Designing a minibinder against an archaeal Lrp/AsnC-family regulator

The surface that this binder covers is a patch where helix, strand and loop residues of the target lie side by side. Greasy and aromatic side chains share it with lysines, threonines and exposed stretches of backbone, so a binder needs both shape and polar matches. The target is a transcriptional regulator of the Lrp/AsnC family from Archaea, and the chain used here may be only one domain of it. The binder is a helical minibinder of 84 residues. Nothing here has been tested at the bench: the structures are computed, and every effect on binding is a model's prediction.

Target sequence: MEKNEDYERILSTYYGENQVVAVMMLKIDTKEAEEIAKMIAKFDVVEELFMVTGEVDIILKARFENYKALKTFILDLNTVKGIKETKTMTVVTPFKENGTVLFSQ

Starting design: GDEERRLLAYQVRNIARVARQLLAYLEDEDEGPPKLIRRKKRLIRKAAAGKMDAEELRELIRVIARFVDGVINGDPAAFYAADQ

Predicted starting complex, target first:
């Protein structure tokens, strides 16, 4: 990474006024996991998508222009066959993202 | 020290952004805000202006979390159907 310029561009692009970042946990029907993952991966707003161990099956990170767009995405996901439950959290303060510490300047 | 002050300022800046996004959402929706949001309206507006101390920041994070849980996730089905 070319340090200061890339860092400045990332900050000016990601967490501006039109950036709502969400982390979502999904419980899914595992028989449909590959198809669900392929479908979710096609959304440009989805930046990270993982099948995980534990009590939920998928964790994703996505970025939206506002809370209304986030709510629409949640409602859309809730209509997908095989998605049993969703839980959404939003990022308040990003301390480190994509290997970059964000709170030092 | 200076590092603690910078971290607090960074957190305040990010919380201010979130508070402004919350206010913009509530302005677009014709529904009145949830009771919790109304009770904390002064704190939210203060945060949106970037004028918070550390204790207010902790309280506002809780308010935002409850907004997300109740309004953004507002479908009672999923995970929240079984909460306390």

Helix 1 of the binder carries most of the starting interface. L7 and Q11 lie against target F95, and L7 also meets F103. Y10 sits among target T93, P94, L102 and F103, and its side chain hydrogen-bonds to the backbone of P94. N14 touches T93, while I15 and V18 rest on V92. R17 hydrogen-bonds to the backbone of V92, and R20 forms a salt bridge with E17. Q21 hydrogen-bonds to the backbone of E17 and Q19, and Y25 covers Y67 and K68 and hydrogen-bonds to K71. From helix 3, F67 and I72 reach target Y67, V68 reaches T90, and N73 hydrogen-bonds to T88. In helix 4, F79 lies over K27, E85, T86 and K87, and Y80 also meets K87. This design is the first template. Each trial is compared with the template of the moment, which changes only when a trial improves on it.

Trial 1 makes two replacements, R6F in helix 1 and V68A in helix 3, and the result is a poorer predicted binder. R6 had no lasting contact with the target, and F6 only grazes target F103. A68 keeps a faint touch on T90, where V68 had rested firmly. The smaller alanine probably fills that spot less well, but the pair cannot be separated. The template stays.

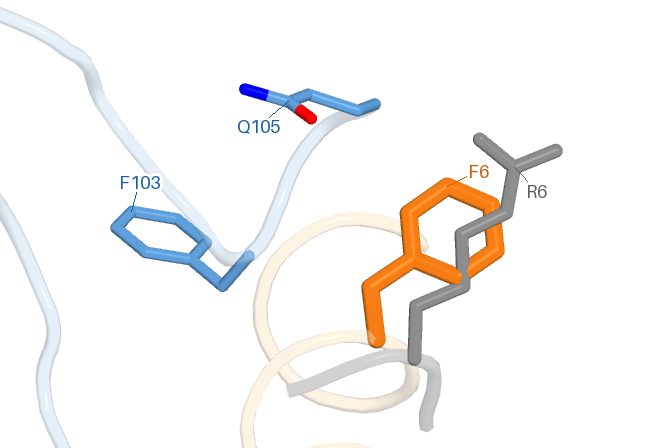
Close-up of R6F, with the old side chain in gray, the new one in orange and target residues F103 and Q105 in blue. These views use one predicted model apiece and draw its polar contacts as dashes; a bond that most other predictions lack is treated as absent in the text.

Trial 2 pairs Q21E with Y25H, both in helix 1, and is predicted to impair binding. The binder settles in a different pose, where E21 hydrogen-bonds to target T13 and H25 to target D6. The original contacts with E17, Q19, Y67 and K71 are gone. A negative charge at 21 may sit poorly near target E17, though either replacement could be behind the move. The template is unchanged.

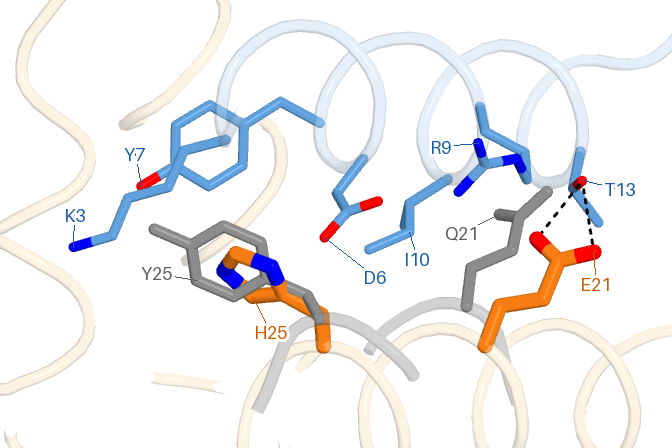
Close-up of Q21E and Y25H, with the old binder laid onto the new pose and target residues K3, D6, Y7, R9, I10 and T13 drawn.

Trial 3 combines R20Q in helix 1 with F79K in helix 4; it, too, is a poorer predicted binder. Q20 has no charge with which to keep the salt bridge to target E17, and K79 leaves the patch around K27 and K87 that F79 had covered. Lysine is probably a poor match beside two target lysines. R17 and V18 also let go of V92, while Q21 picks up the backbone of E65. The trial does not show which replacement matters more, and the template stands.

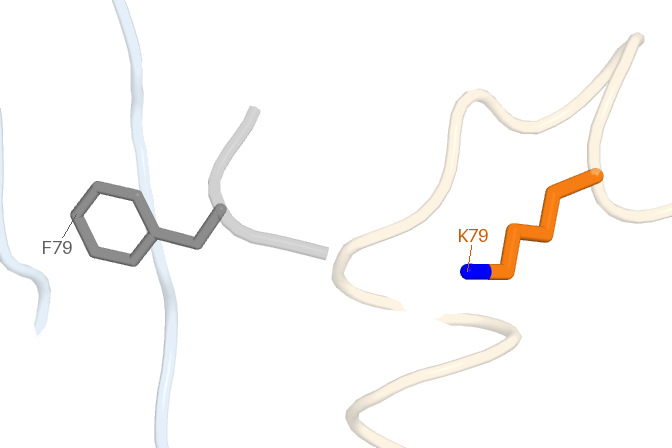
Close-up of F79K, with the old binder laid onto the new pose; no target residue is close enough to be drawn.

In trial 4 the replacements are Q11N and R20K, both in helix 1, and predicted binding is again impaired. N11 trades the contact with target F95 for a hydrogen bond to T93. K20 keeps the salt bridge with E17, so the loss of that bridge cannot be the explanation here. The shorter asparagine may simply give up useful cover over F95, but I15 also leaves V92. The template is kept.

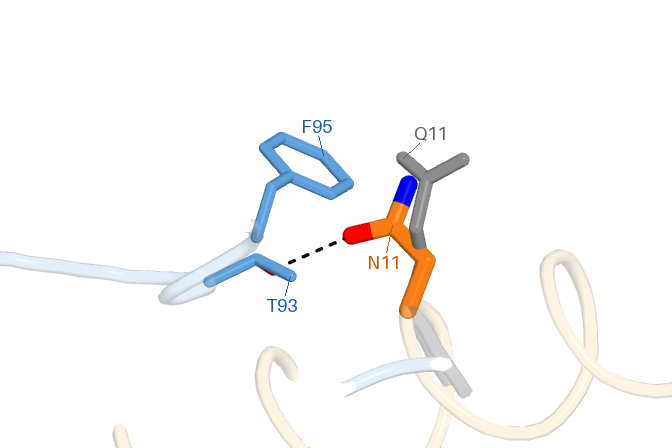
Close-up of Q11N, with target residues T93 and F95 drawn.

Trial 5 brings in Y25V on helix 1 and F67Y on helix 3, giving a poorer predicted binder. V25 still touches target Y67 but loses K68 and the hydrogen bond to K71, as expected of a smaller side chain with no polar group. Y67 of the binder no longer holds on to Y67 of the target. L22 and I72 gain contacts without making up the difference. The two effects are mixed, and the template does not change.

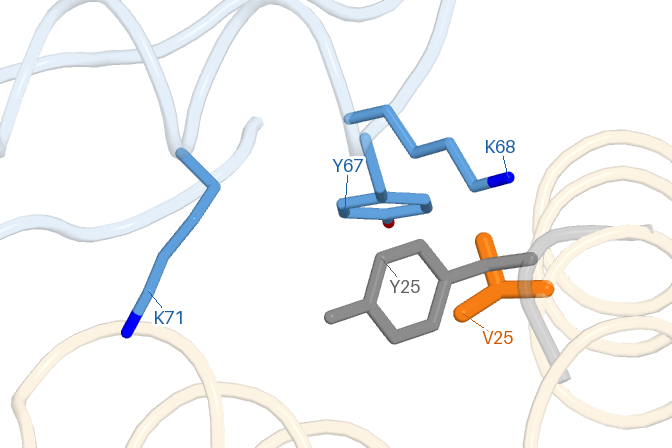
Close-up of Y25V, with target residues Y67, K68 and K71 drawn.

Trial 6 tests Y10F together with Q21E on helix 1, and it is a far poorer predicted binder. The model finds no arrangement it can trust, so there are no new contacts to read. In the template, Y10 and Q21 both hydrogen-bond to target backbone. Phenylalanine lacks the hydroxyl for this, and glutamate adds a negative charge; either could hurt. The template remains.

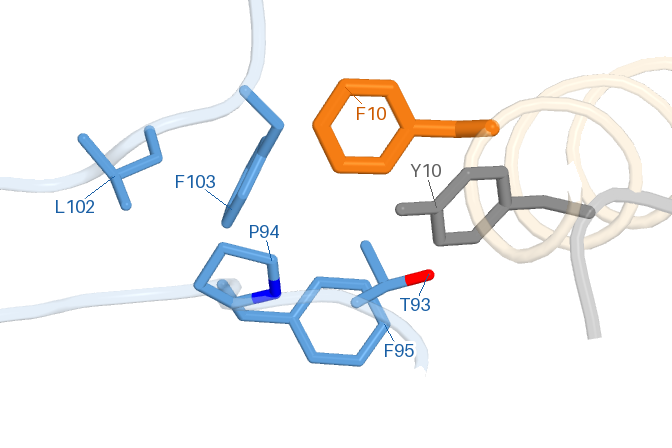
Close-up of Y10F, with target residues T93, P94, F95, L102 and F103 drawn.

Trial 7 has a single replacement, Q21M, and binding is predicted to be badly impaired. Here, too, the model gives no reliable pose. Q21 had joined the backbone of target E17 and Q19 while lying against V20 and Y67. Methionine is of similar length but cannot hydrogen-bond in the same way, so the likely loss is polar rather than one of size. The template stays in place.

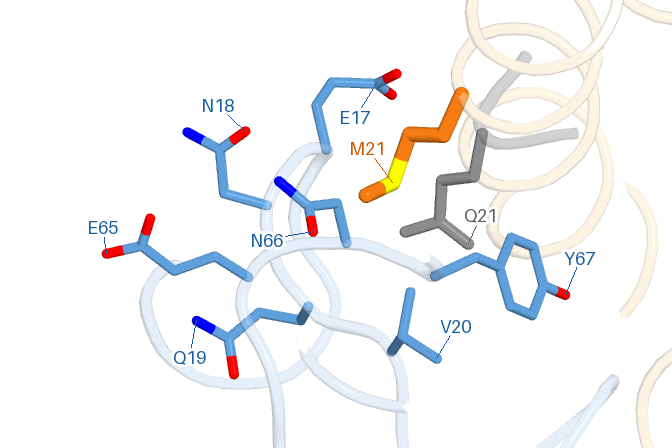
Close-up of Q21M, with the variant laid onto the earlier design's pose and target residues E17, N18, Q19, V20, E65, N66 and Y67 drawn.

Trial 8 is R17L, also in helix 1, and predicted binding is about the same. L17 still touches target Y15 but loses G16, E17 and the hydrogen bond to the backbone of V92. R20 loses its salt bridge with E17 as well. In return, N14 hydrogen-bonds to Y15 and reaches P94. These gains may offset the losses, which would suggest that the arginine is not essential. With no improvement, the template is retained.

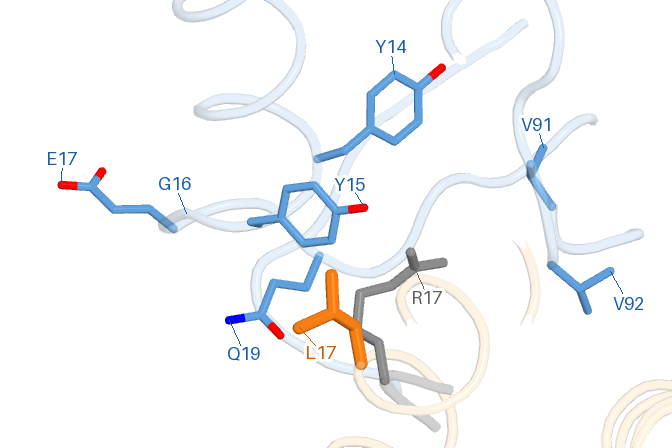
Close-up of R17L, with target residues Y14, Y15, G16, E17, Q19, V91 and V92 drawn.

Trial 9 takes F67Y alone, on helix 3, and the outcome is a poorer predicted binder. The new tyrosine has no lasting contact with the target, whereas F67 had rested on target Y67. L22 moves onto that residue but does not rescue the design. The added hydroxyl is probably unwelcome in a greasy contact. Because nothing else changes, the loss belongs to this replacement. The template holds.

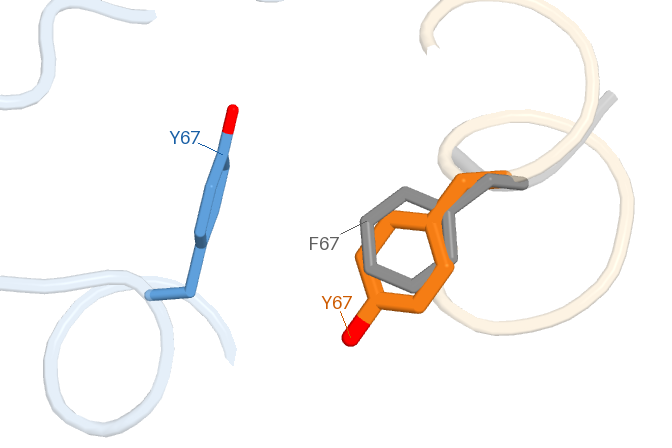
Close-up of F67Y, with target residue Y67 drawn.

Trial 10 returns to position 21 with Q21I, and predicted binding falls by a large margin. The pose shifts, leaving I21 against target I10 and T13 instead of the backbone of E17 and Q19. R17 and V18 also lose V92. Isoleucine cannot make the hydrogen bonds of glutamine, which probably explains much of the fall. The template is not replaced.

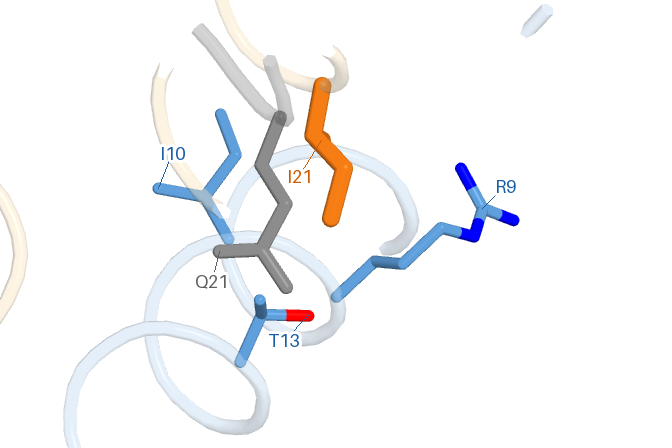
Close-up of Q21I, with the old binder laid onto the new pose and target residues R9, I10 and T13 drawn.

Trial 11 sets Y10W beside V18M in helix 1, and the pair is a poorer predicted binder. W10 keeps the hydrogen bond to the backbone of target P94 and stays near L102 and F103, but gives up T93 for L11. M18 keeps V92 and adds V91. R17, however, loses its hydrogen bond to the backbone of V92. The bulkier side chains may disturb the fit, though the contacts leave the cause open. The template stays.

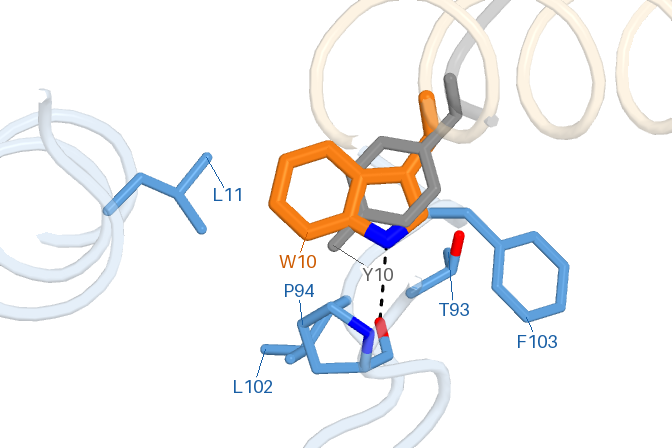
Close-up of Y10W, with target residues L11, T93, P94, L102 and F103 drawn.

Trial 12 places two arginines in helix 1, Y10R and N14R, and binding is predicted to be far weaker. The binder takes up another pose, in which R10 holds nothing on the target and R14 hydrogen-bonds to the backbone of target Y14. The cluster of T93, P94, L102 and F103 loses its tyrosine. A charged side chain is probably a poor stand-in for an aromatic one there, but the share of each arginine is unknown. The template is unaltered.

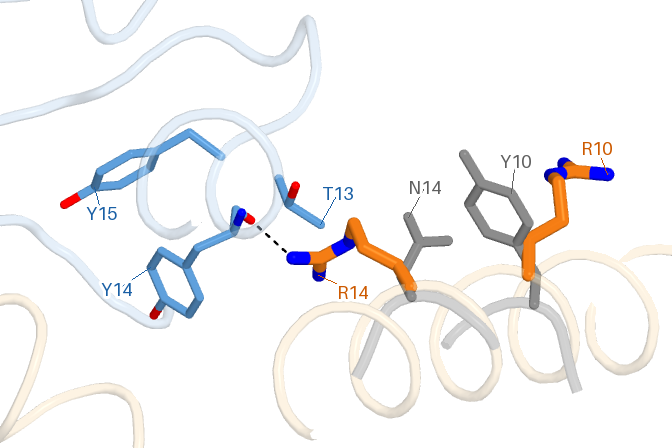
Close-up of Y10R and N14R, with the old binder laid onto the new pose and target residues T13, Y14 and Y15 drawn.

Trial 13 changes helix 4 with Y80Q, and the prediction hardly moves. Y80 had touched target K87, and Q80 has no lasting contact. That contact was probably worth little to begin with. The template carries on as before.

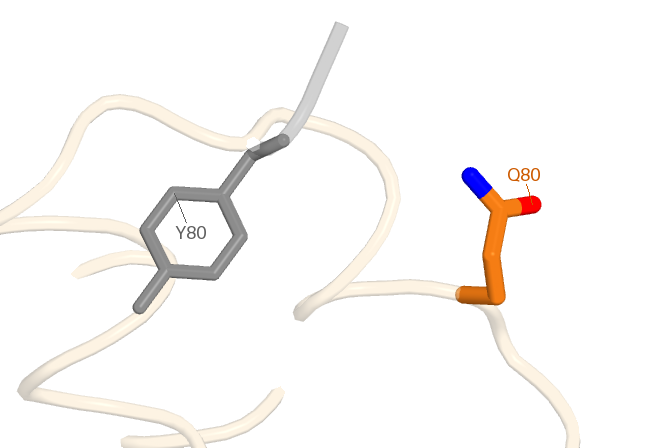
Close-up of Y80Q, with the old binder laid onto the new pose; no target residue is close enough to be drawn.

Trial 14 isolates position 25 with Y25Q, and the design becomes a far poorer predicted binder. Q25 still meets target Y67 but loses K68 and the hydrogen bond to K71. The backbone of V71 also loses its hydrogen bond to K71. Glutamine is polar but not aromatic, so the ring of the tyrosine is probably what is missed. The template survives.

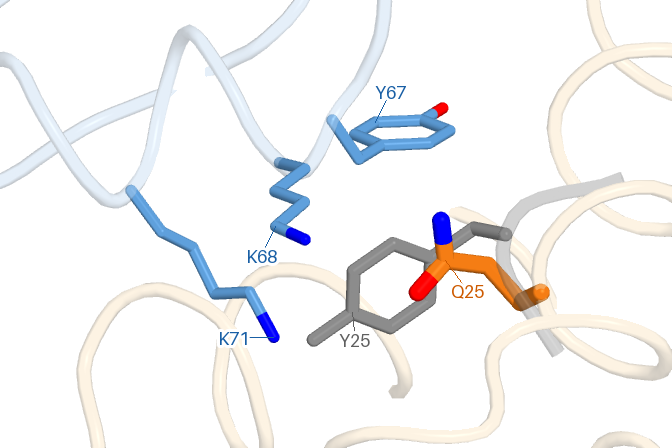
Close-up of Y25Q, with target residues Y67, K68 and K71 drawn.

Trial 15 joins R6I and I15T, both in helix 1, and is a better predicted binder. I6 makes only slight contact with target S104, where R6 had none, and T15 stays on V92 as I15 did. So little changes in the contacts that they do not explain the gain, nor does the trial say which replacement brings it. Both are carried forward in the new template.

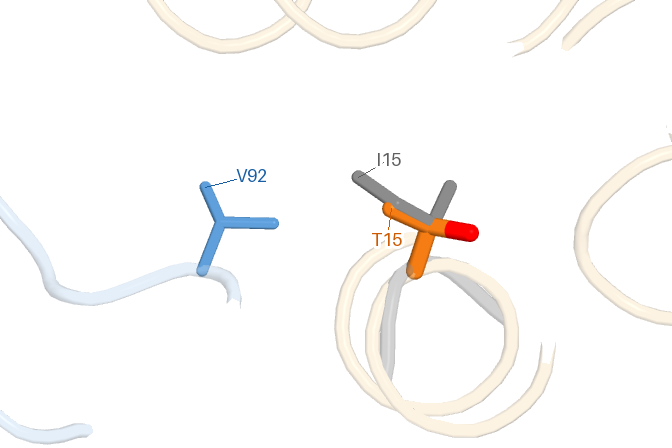
Close-up of I15T, with target residue V92 drawn.

Trial 16 applies R20K and Q21N to the new template, and predicted binding is impaired. K20 does not hold target E17 this time. N21 still touches V20 and Y67 and hydrogen-bonds to the backbone of Q19, but loses the one to E17. Asparagine has the same polar group on a shorter side chain, which may be why its reach is partial. The replacements cannot be told apart, and the template from trial 15 stays.

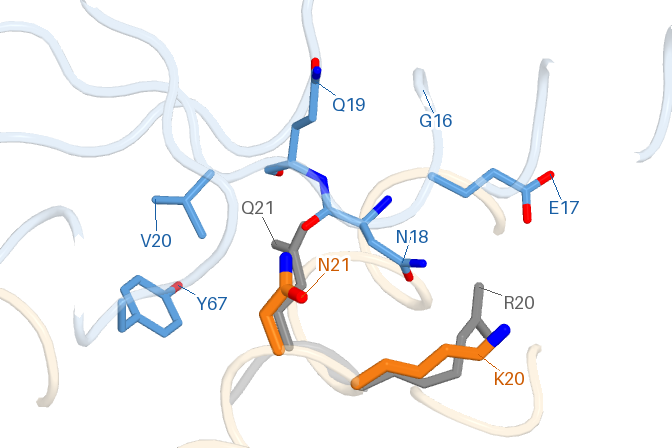
Close-up of Q21N and R20K, with target residues G16, E17, N18, Q19, V20 and Y67 drawn.

Trial 17 is K40L in helix 2, and it is predicted to improve binding. Neither K40 nor L40 has lasting contact with the target, so any benefit must be indirect. Elsewhere, T15 gains a hydrogen bond to target T93, and I61 and I64 come to rest on V92, while R17 loses its hydrogen bond to the backbone of V92. How L40 leads to this is not visible in the contacts. K40L joins R6I and I15T in the template.

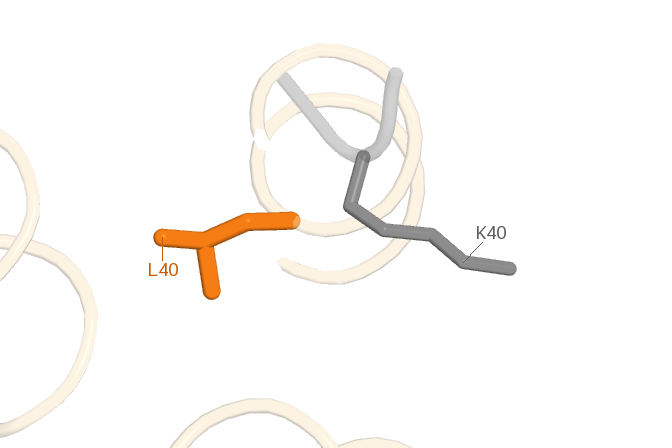
Close-up of K40L; no target residue is close enough to be drawn.

Trial 18 puts V68E and I72V into helix 3, and the outcome is a poorer predicted binder. E68 hydrogen-bonds to target Y67 and T90, where V68 had only a light touch, and D69 gains a salt bridge with K87. V72 keeps Y67 and T88, but the backbone at 72 loses its hydrogen bond to K71, and I64 leaves V92. The new polar contacts evidently do not pay for the whole change, and the contacts do not say why. The template is kept.

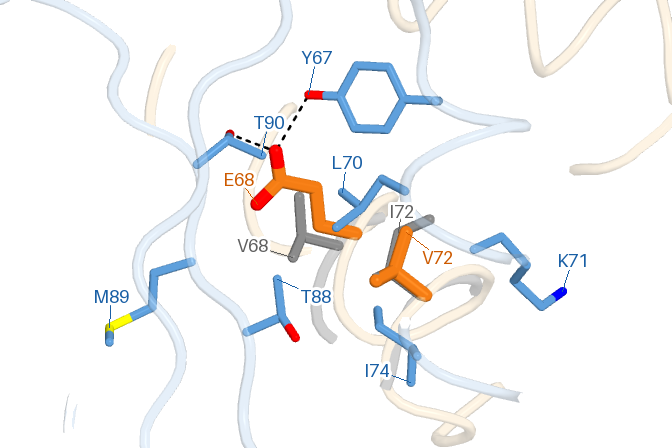
Close-up of I72V and V68E, with target residues Y67, L70, K71, I74, T88, M89 and T90 drawn.

Trial 19 combines Y25I with I72H, and predicted binding is much poorer. I25 keeps target Y67 but loses K68. H72 touches Y67, K71 and I74 but leaves T88, and the backbones of V71 and I72 both lose their hydrogen bonds to K71. Replacing an aromatic side chain with an aliphatic one, and an aliphatic one with a polar ring, probably suits neither site, though the shares are unknown. The template is not changed.

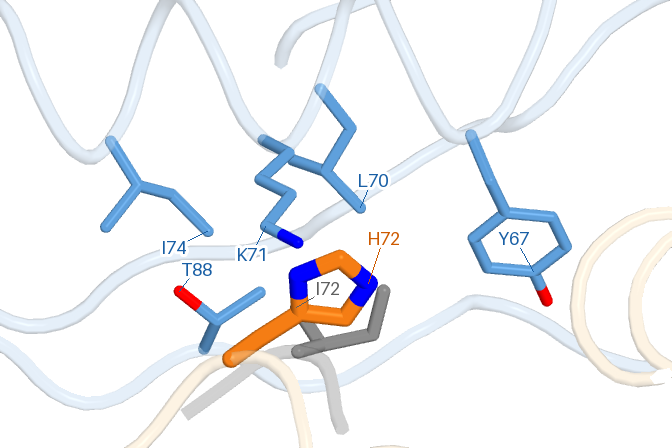
Close-up of I72H, with target residues Y67, L70, K71, I74 and T88 drawn.

The overall best is therefore the template from trial 17, which carries R6I, I15T and K40L. It is a far better predicted binder than the starting design, and its modelled interface is a confident one.

Final design: GDEERILLAYQVRNTARVARQLLAYLEDEDEGPPKLIRRLKRLIRKAAAGKMDAEELRELIRVIARFVDGVINGDPAAFYAADQ

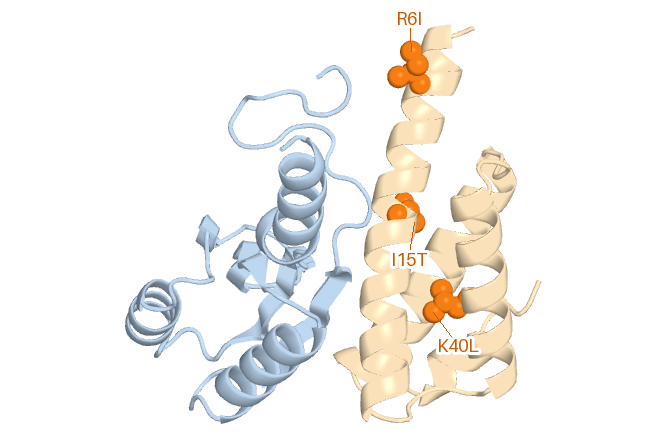
The whole final complex, with the target in pale blue, the binder in pale orange and the side chains that differ from the start as orange spheres.

What this target wants, as far as the predictions go, is a helix 1 that combines aromatic cover with well-placed polar groups. Position 21 gives the clearest lesson. The predictions favor glutamine, which is polar, uncharged and long enough to reach the target backbone near E17 and Q19. Methionine and isoleucine alone are each far poorer, and glutamate and asparagine appear only in pairs that lose. Position 25 favors tyrosine over target Y67 and K68: glutamine alone is far poorer, and histidine, valine and isoleucine all sit in losing pairs. At position 10, tyrosine meets T93, L102 and F103 and hydrogen-bonds to the backbone of P94. Phenylalanine, tryptophan and arginine all do worse there, but always with a second replacement, so that lesson is less certain.

On helix 3, position 67 favors phenylalanine over tyrosine. Position 72 seems to suit isoleucine, against target Y67 and T88, though its valine and histidine variants were never tried alone. Threonine at 15 is compatible with the V92 site and belongs to the improved design, but its own share is unproven. Positions 17 and 80 look tolerant: losing the arginine or the tyrosine there costs almost nothing in the predictions.

The main things to avoid are greasy side chains at 21, the loss of the aromatic ring at 25 and, more tentatively, charge at 10. K40L adds a wider lesson: a residue that never touches the target can still matter to predicted binding, so a contact list alone is not a complete guide.